Target, a structural protein from Alphaproteobacteria: MTLGKLPPCVRNNNPGNIRKGRDTWLGEAPRQDGSPFVQFETPEMGCRAMAKVLLAYQRRYGLRTVRGIVSRWAPPSENPTESYVAHVAQSIGRGADEPIDIINDNGLLARLMQAMAKFEGDHDSYFTEAHFARGVYLAHNKGE

Starting nanobody: EVQLVESGGGLVQAGGSLRLSCVASGITLSTRAMAWYRQPPGNERDWVATIYRGSTIYADSVKGRFTVSRDNAKNTLYLQMNSLEPEDTATYYCWDYWTAIWGQGTLVTVSS

Here is the predicted structure of the unmutated complex.
Amino acid sequence: MTLGKLPPCVRNNNPGNIRKGRDTWLGEAPRQDGSPFVQFETPEMGCRAMAKVLLAYQRRYGLRTVRGIVSRWAPPSENPTESYVAHVAQSIGRGADEPIDIINDNGLLARLMQAMAKFEGDHDSYFTEAHFARGVYLAHNKGE
Amino acid sequence: EVQLVESGGGLVQAGGSLRLSCVASGITLSTRAMAWYRQPPGNERDWVATIYRGSTIYADSVKGRFTVSRDNAKNTLYLQMNSLEPEDTATYYCWDYWTAIWGQGTLVTVSS
């Protein structure tokens, strides 16, 4: 193996493989390589961005199941969505269609994100539980 | 009722070491996402480190010098601070991310 085999999510500090949009994320690093993915300056800032998107899924669209969340995150038109749903549901110990509340359960959100990052390519757990916990905290903007 | 009590602060010369303690009651620390923060005199609180489950992360300014640990039997979080610099002078706080509870803080003064 060589160091150049790190997955894109790890190289970009971007556990959700969030794509570039019109606006710049807090903690977004400049990119020169034309990649469609956001690169974050630190792992925790990538975790923050991932948490903010997932929280918006519940707030804005009322998505309250692993299936609903993952299907929106990774639609079946370009993703192995059913395998992704199964992986996440099993990893967090919930049914795919079981109601969950990620807005009011920060530990559950952190575990959901970790499961998703592992499916996205973080097989060696570069993004740790502490990274996700801090990301969730920063996404709520509850510092001080 | 949740309570966090920091101790172990004091005056130390640059290059020295201190170990801070945070004793918790009303929660089980091993299940919590906990952090250390510090507030330099006249400044905002700065994040120092986070521990959650089996992992820790540190602010760049303290990596390699500070270590977080916990003793589950004593329900106590520790911050081991080595190679202290005058810039480490601050009131140090432990913090529970999920319940947003601060302790009273413990003052560390590093003299040159």
């Amino acid at each position: 193996m060589t160091l150049g085999k790190l997955p894109p999510c790890v190289r970009n500090n971007n556990p959700g493989n969030i794509r570039k949009g019109r606006d710049t994320w807090l903690g977004e690093a400049p990119r020169q390589d034309g990649s469609p993915f956001v690169q974050f300056e630190t792992p925790e800032m990538g975790c923050r961005a991932m948490a903010k998107v997932l929280l918006a899924y519940q707030r804005r669209y009322g998505l309250r199941t692993v299936r609903g969340i993952v299907s929106r995150w990774a639609p079946p038109s370009e993703n192995p969505t059913e395998s992704y749903v199964a992986h996440v549901a099993q990893s967090i110990g919930r049914g795919a269609d079981e109601p969950i509340d990620i807005i009011n359960d920060n530990g559950l959100l952190a575990r959901l994100m970790q499961a998703m990052a592992k499916f996205e390519g973080d097989h060696d757990s570069y993004f740790t539980e502490a990274h996700f916990a801090r990301g969730v905290y920063l996404a709520h903007n509850k510092g001080e | 009722e949740v309570q966090l009590v920091e101790s172990g602060g004091g005056l130390v010369q640059a290059g020295g070491s201190l170990r801070l303690s945070c004793v918790a009651s009303g929660i089980t620390l091993s299940t919590r996402a906990m952090a250390w923060y510090r507030q330099p005199p006249g400044n905002e609180r700065d994040w120092v480190a986070t521990i959650y489950r089996g992992s820790t992360i540190y602010a760049d300014s303290v990596k390699g010098r500070f270590t977080v640990s916990r003793d589950n039997a004593k329900n106590t979080l520790y911050l081991q601070m080595n190679s202290l610099e005058p810039e480490d002078t601050a009131t140090y706080y432990c913090w529970d991310y999920w319940t947003a509870i601060w302790g009273q803080g413990t003052l560390v003064t590093v003299s040159s």

The site centred on a helical stretch of the target, from Glu129 to Tyr137, and the loop residue Thr128 just before it. The nanobody's CDR2 covered the Thr128 end, its CDR3 covered the Tyr137 end, and its framework residues Tyr37 and Trp47 met target Arg134. Numbering is sequential along each chain, with no antibody scheme. All structures and binding effects here were computed, not measured.

## Step 1: Ser55 and Tyr97

Changing Ser55 to Leu in CDR2 and Tyr97 to Phe in CDR3 greatly reduced predicted binding. Ser55 had hydrogen-bonded to target Thr128 and the backbone of Glu129 and Ala130, and Tyr97 to target Arg134. Both hydroxyls were removed together, and the variant could not be placed reliably.

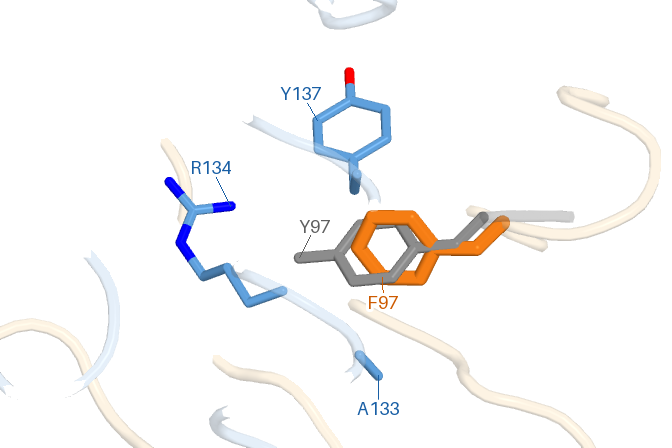
Tyr97 to Phe overlaid on the earlier pose, with the old side chain gray, the new one orange, and target Ala133, Arg134 and Tyr137 blue. Dashes in these pictures mark polar contacts in a single prediction; the discussion ignores those that don't recur across predictions.

## Step 2: Ser55

Ser55 to Gly ranked far worse than the start. Glycine has no side chain to continue serine's hydrogen bonds at the beginning of the target helix, and it also loosens a loop. Either could explain why no dependable binding mode emerged.

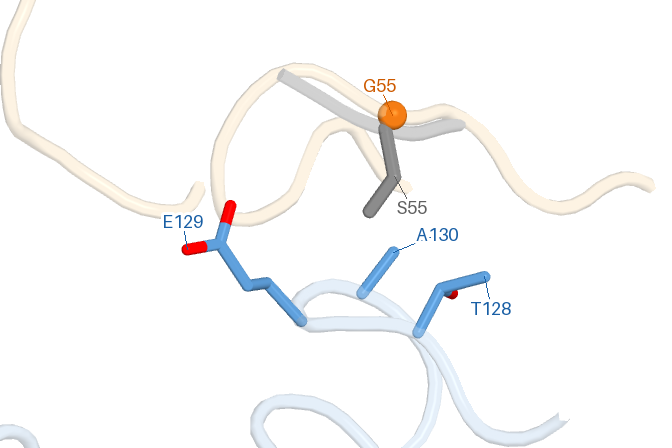
Ser55 to Gly overlaid on the earlier pose, beside target Thr128, Glu129 and Ala130.

## Step 3: Ile57

Ile57 to Leu, in CDR2, was predicted to be highly damaging. Isoleucine had rested against target Ala130, His131 and Arg134, whereas the variant's placement was uncertain. Leucine is the same size but branches farther out, suggesting that shape mattered here beyond simple hydrophobicity.

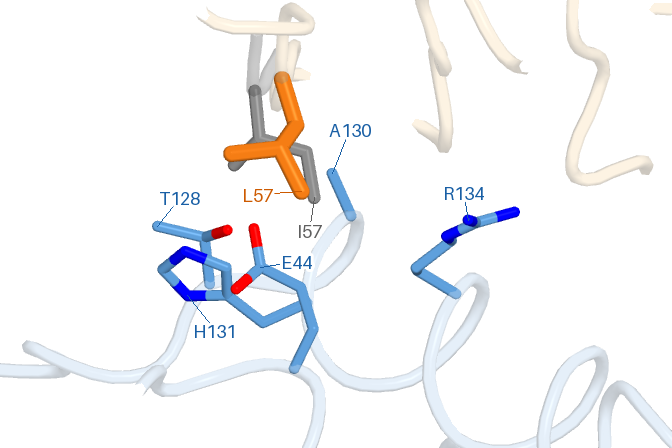
Ile57 to Leu near target Ala130, His131 and Arg134.

## Step 4: Tyr97 and Trp98

The CDR3 pair Tyr97 to Glu and Trp98 to Tyr badly underperformed in silico. Tyr97 had covered target Ala133, Arg134 and Tyr137, while Trp98 lay against target Asn106, Ala133 and Val136. No reliable complex resulted. A new charge or a smaller ring may have suited this partly hydrophobic surface poorly.

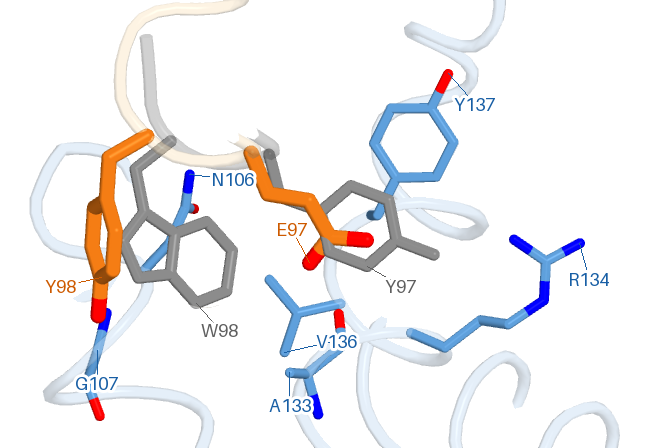
Tyr97 to Glu and Trp98 to Tyr overlaid on the earlier pose, near target Asn106, Ala133, Arg134, Val136 and Tyr137.

## Step 5: Ser55

On its own, Ser55 to Leu ranked far worse. Leucine's side chain cannot hydrogen-bond around target Thr128, and the binding mode again became uncertain. This change was enough to reproduce the loss in step 1, leaving the effect of Phe97 unknown.

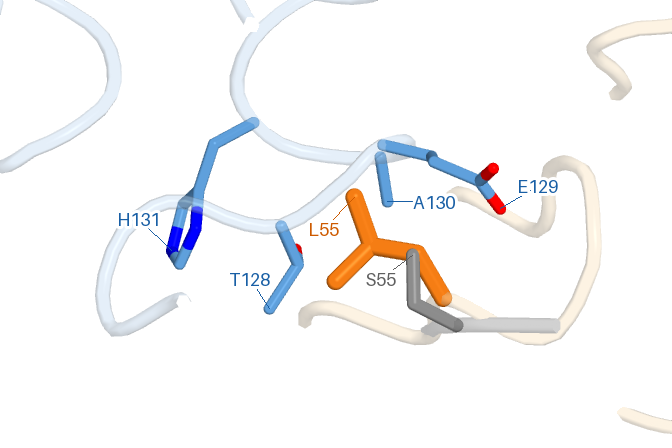
Ser55 to Leu overlaid on the earlier pose, beside target Thr128, Glu129 and Ala130.

## Step 6: Tyr97

Tyr97 to Ala reduced predicted binding. Alanine only grazed target Tyr137, giving up the packing against Ala133 and Arg134 and the hydrogen bond to Arg134. A methyl group was probably too small to cover this part of the helix.

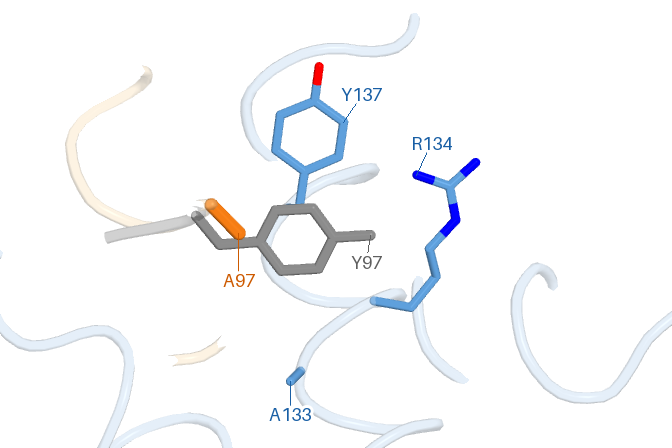
Tyr97 to Ala opposite target Ala133, Arg134 and Tyr137.

## Step 7: Tyr97

Tyr97 to Val outperformed the start in silico and became the working design. Valine also gave up target Ala133 and Arg134, but stayed packed against Tyr137. Tyrosine's hydrogen bond was therefore dispensable. A compact branched group may have fitted more comfortably, although the contacts alone did not explain the gain.

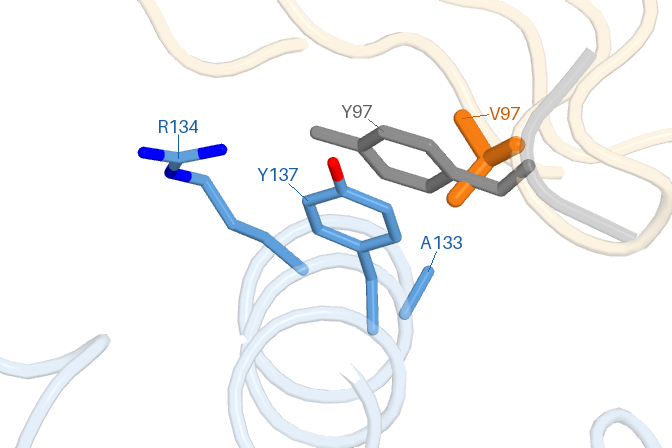
Tyr97 to Val opposite target Ala133, Arg134 and Tyr137.

## Step 8: Thr50

Thr50 to Ser, in CDR2, was predicted to be strongly deleterious. Threonine had only brushed target Ala130 and Arg134, yet removing its methyl group left no trustworthy pose. Such light contacts did not account for the loss; perhaps threonine supported neighbouring binder residues.

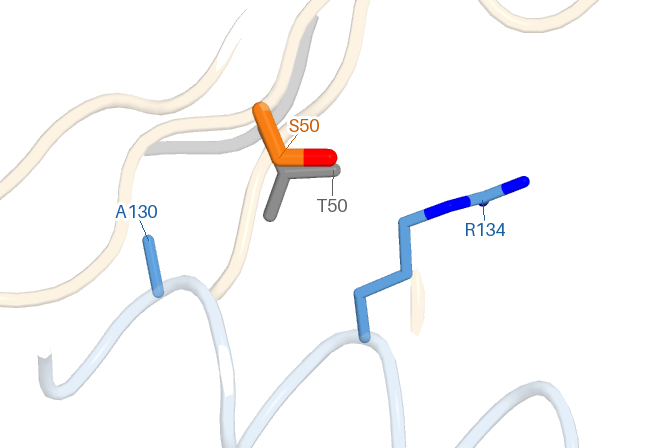
Thr50 to Ser near target Ala130 and Arg134.

## Step 9: Ile57

Ile57 to Met ranked far worse than the working design. Isoleucine had been nestled among target Glu44, Ala130, His131 and Arg134, and the longer, more flexible methionine gave no convincing arrangement. As with leucine, the loss of branching near the backbone was a plausible cause.

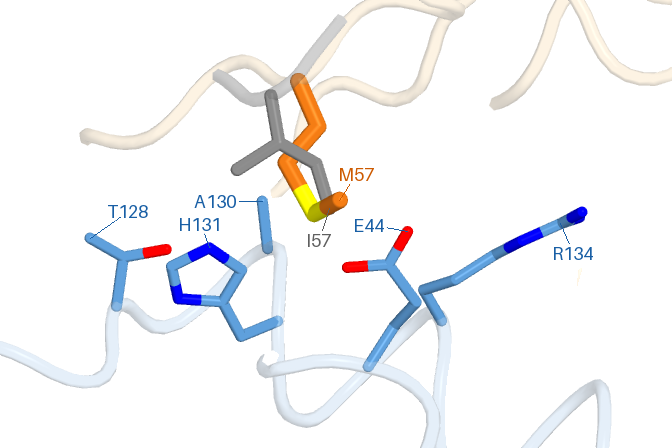
Ile57 to Met among target Glu44, Ala130, His131 and Arg134.

## Step 10: Tyr52

With Tyr52 to Gln in CDR2, predicted binding was sharply reduced. The ring had lain against target Glu129 and Ala133, and without it the nanobody's position was unclear. A flexible polar amide probably could not replace that broad, flat surface.

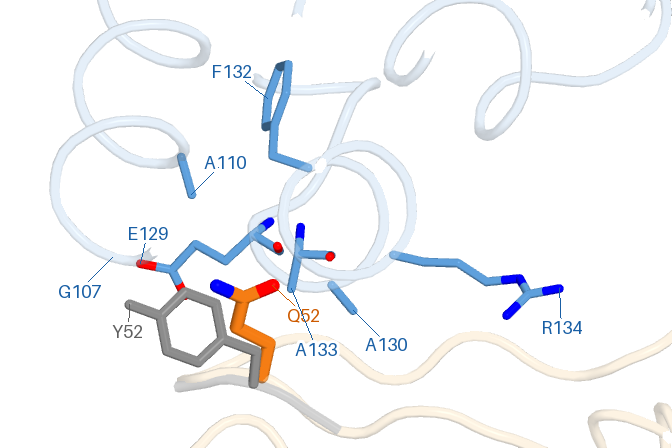
Tyr52 to Gln overlaid on the earlier pose, near target Glu129, Ala130 and Ala133.

## Step 11: Ser55 and Val97

Ser55 to Asn with Val97 to Glu was predicted to be severely damaging, and no pose could be trusted. Asparagine may have had the wrong reach for the hydrogen bonds around target Thr128, while glutamate replaced a hydrophobic partner of target Tyr137 with a charge. Neither change was tested alone.

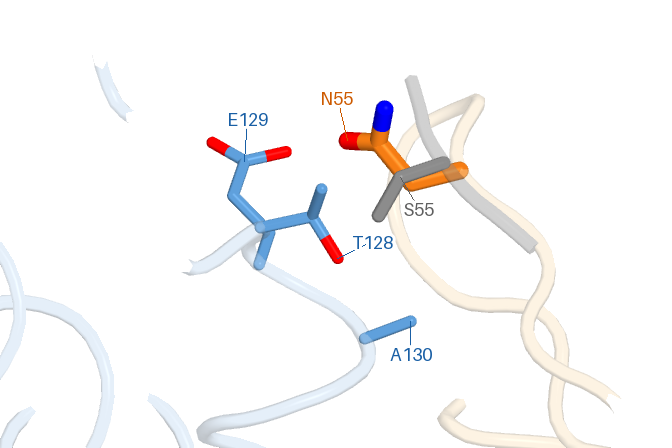
Ser55 to Asn beside target Thr128, Glu129 and Ala130.

## Step 12: Ala33

Ala33 to Pro, in CDR1, was predicted to be roughly neutral and was not kept. Proline turned a marginal contact with target Ala133 into fuller packing, and binder Tyr52 gained contact with target Ala130. However, binder Ser55 lost its hydrogen bond to the target Glu129 backbone, possibly cancelling those gains.

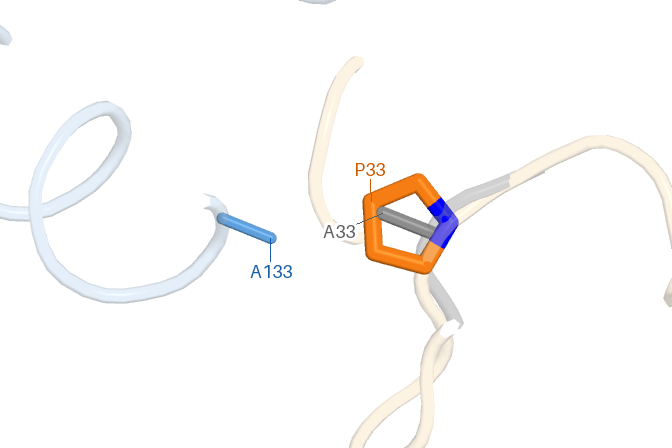
Ala33 to Pro next to target Ala133.

## Step 13: Gly54 and Ser55

Gly54 to Arg plus Ser55 to Gly heavily underperformed in silico. The backbone of Gly54, in CDR2, had hydrogen-bonded to target Glu129. Arginine might in principle pair with that acid, but the complex was too uncertain to tell. Gly55 had already ranked far worse alone, so arginine could not be judged.

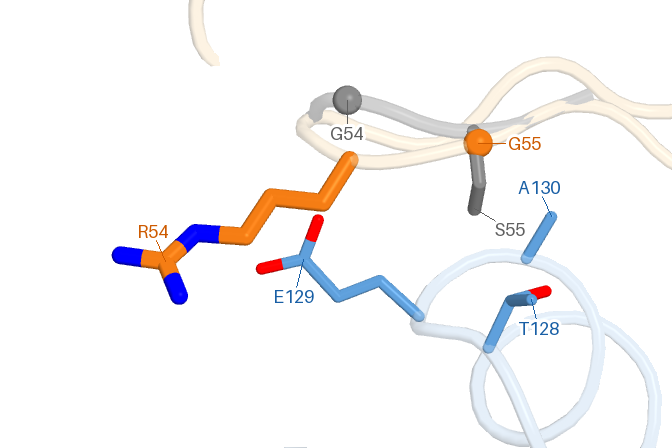
Gly54 to Arg and Ser55 to Gly overlaid on the earlier pose, beside target Thr128, Glu129 and Ala130.

## Step 14: Ser55 and Ile57

Combining Ser55 to Tyr with Ile57 to Leu ranked far worse and gave no reliable placement. Tyrosine's hydroxyl probably sat too far out to replace serine's near target Thr128. Leu57 had already been damaging in silico, though, so the tyrosine's share was unresolved.

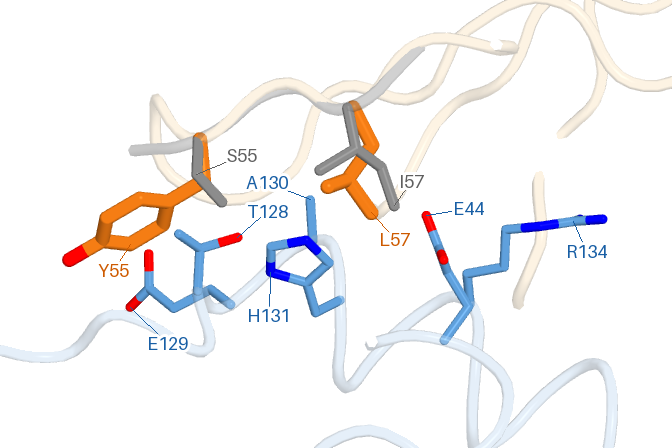
Ser55 to Tyr and Ile57 to Leu overlaid on the earlier pose, near target Thr128, Ala130, His131 and Arg134.

## Step 15: Arg53 and Thr99

Arg53 to Lys in CDR2, together with Thr99 to Asn in CDR3, improved predicted binding, and both joined Val97 in the working design. Lysine still lay against target Glu129 but lacked arginine's salt bridge, and binder Gly54 lost its hydrogen bond to the same residue. Position 99 made no persistent target contact before or after. The contacts did not explain the improvement, and neither change could be credited separately.

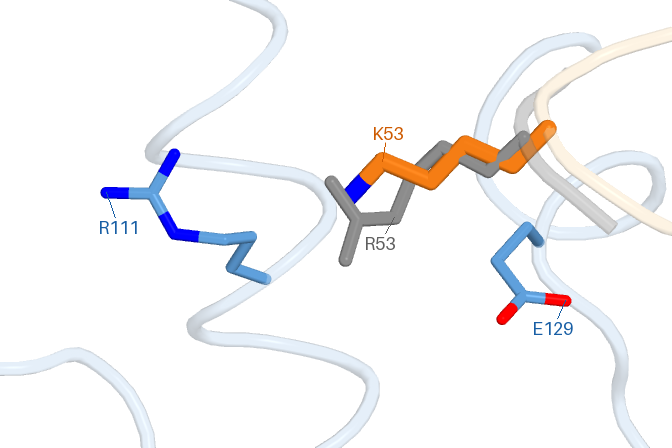
Arg53 to Lys near target Arg111 and Glu129.

## Step 16: Thr50

Thr50 to Asn greatly reduced predicted binding. Threonine's faint contacts with target Ala130 and Arg134 gave way to an ill-defined complex. With both a smaller and a larger polar replacement faring badly, threonine's particular shape seemed important.

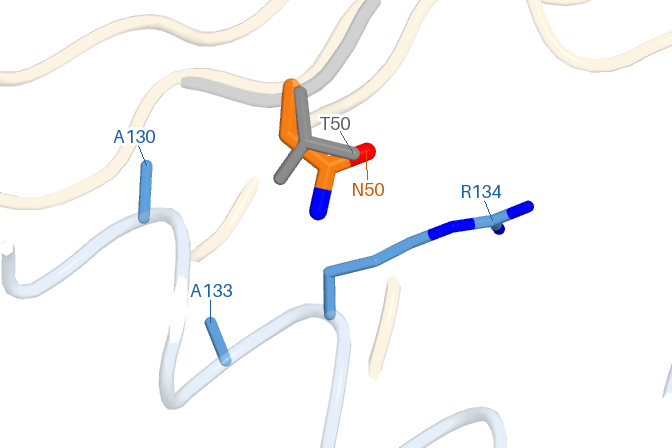
Thr50 to Asn near target Ala130, Ala133 and Arg134.

## Step 17: Lys53 and Ile57

Lys53 to Arg with Ile57 to Ala was predicted to be strongly deleterious. Arginine regained the salt bridge to target Glu129 but sat near target Arg111, another positive charge. Alanine still met target Ala130 and His131 but no longer reached Glu44 or Arg134.

Binder Thr50 and Tyr52 gained packing against target Ala130, and binder Ser55 lost its hydrogen bond to target Thr128 while the binder's Thr56 backbone gained one. Lost packing and charge repulsion could both have contributed.

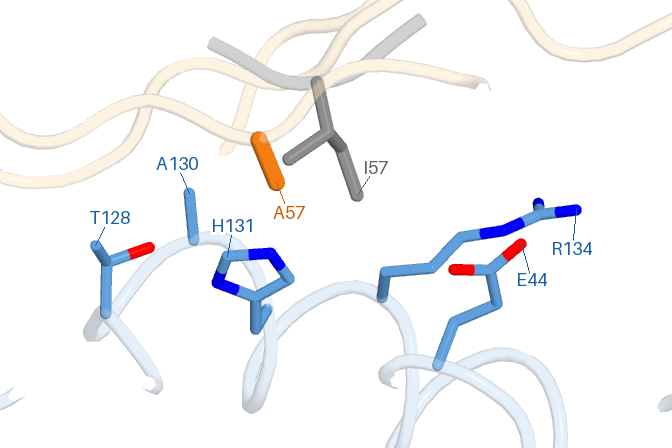
Ile57 to Ala among target Glu44, Ala130, His131 and Arg134.

## Step 18: Trp95

Trp95 to Leu, in CDR3, was predicted to be beneficial and was kept. Leucine maintained the contact with target Tyr137. Binder Tyr37 gained a hydrogen bond to the backbone of target Glu144, while binder Trp98 lost one to the target Ala133 backbone and made one through its own backbone to target Asn106. The smaller side chain may have let its neighbours settle differently.

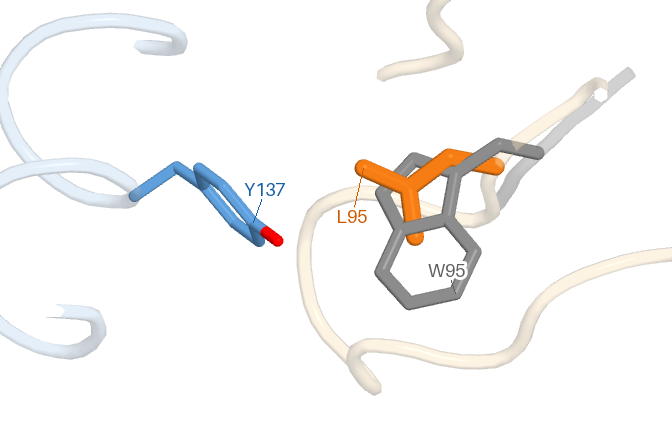
Trp95 to Leu against target Tyr137.

## The resulting design

The best design carried Arg53 to Lys, Trp95 to Leu, Tyr97 to Val and Thr99 to Asn. It ranked far better than the start, with a confidently modelled interface.

Final sequence: EVQLVESGGGLVQAGGSLRLSCVASGITLSTRAMAWYRQPPGNERDWVATIYKGSTIYADSVKGRFTVSRDNAKNTLYLQMNSLEPEDTATYYCLDVWNAIWGQGTLVTVSS

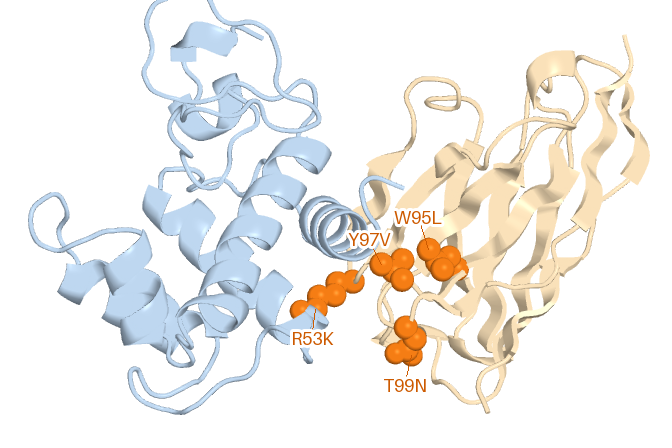
The whole final complex, with the target pale blue, the binder pale orange and the side chains that differ from the start as orange spheres.

## What this target wants

In CDR2, the predictions favored a small hydroxyl, Ser55, bonded to target Thr128 and the Ala130 backbone, and a beta-branched hydrophobe, Ile57, against target Glu44, Ala130, His131 and Arg134. They also favored keeping aromatic Tyr52 over target Glu129 and Ala133, and Thr50 despite its slight contacts. Every variant altering one of these positions ranked far worse, so even conservative swaps there looked best avoided. Lys53 was favored in combination with Asn99, with no need for a salt bridge.

In CDR3, the predictions favored medium-sized aliphatic groups, Leu95 and Val97, against target Tyr137. Alanine at 97 appeared too small, and glutamate there was seen only in poorly ranked pairs. Binder Trp98 spanned target Asn106, Gly107, Ala110, Ala133 and Val136, while framework Tyr37 and Trp47 held target Arg134. None of those aromatics was changed alone, so the case for keeping them rested mainly on their modelled contacts.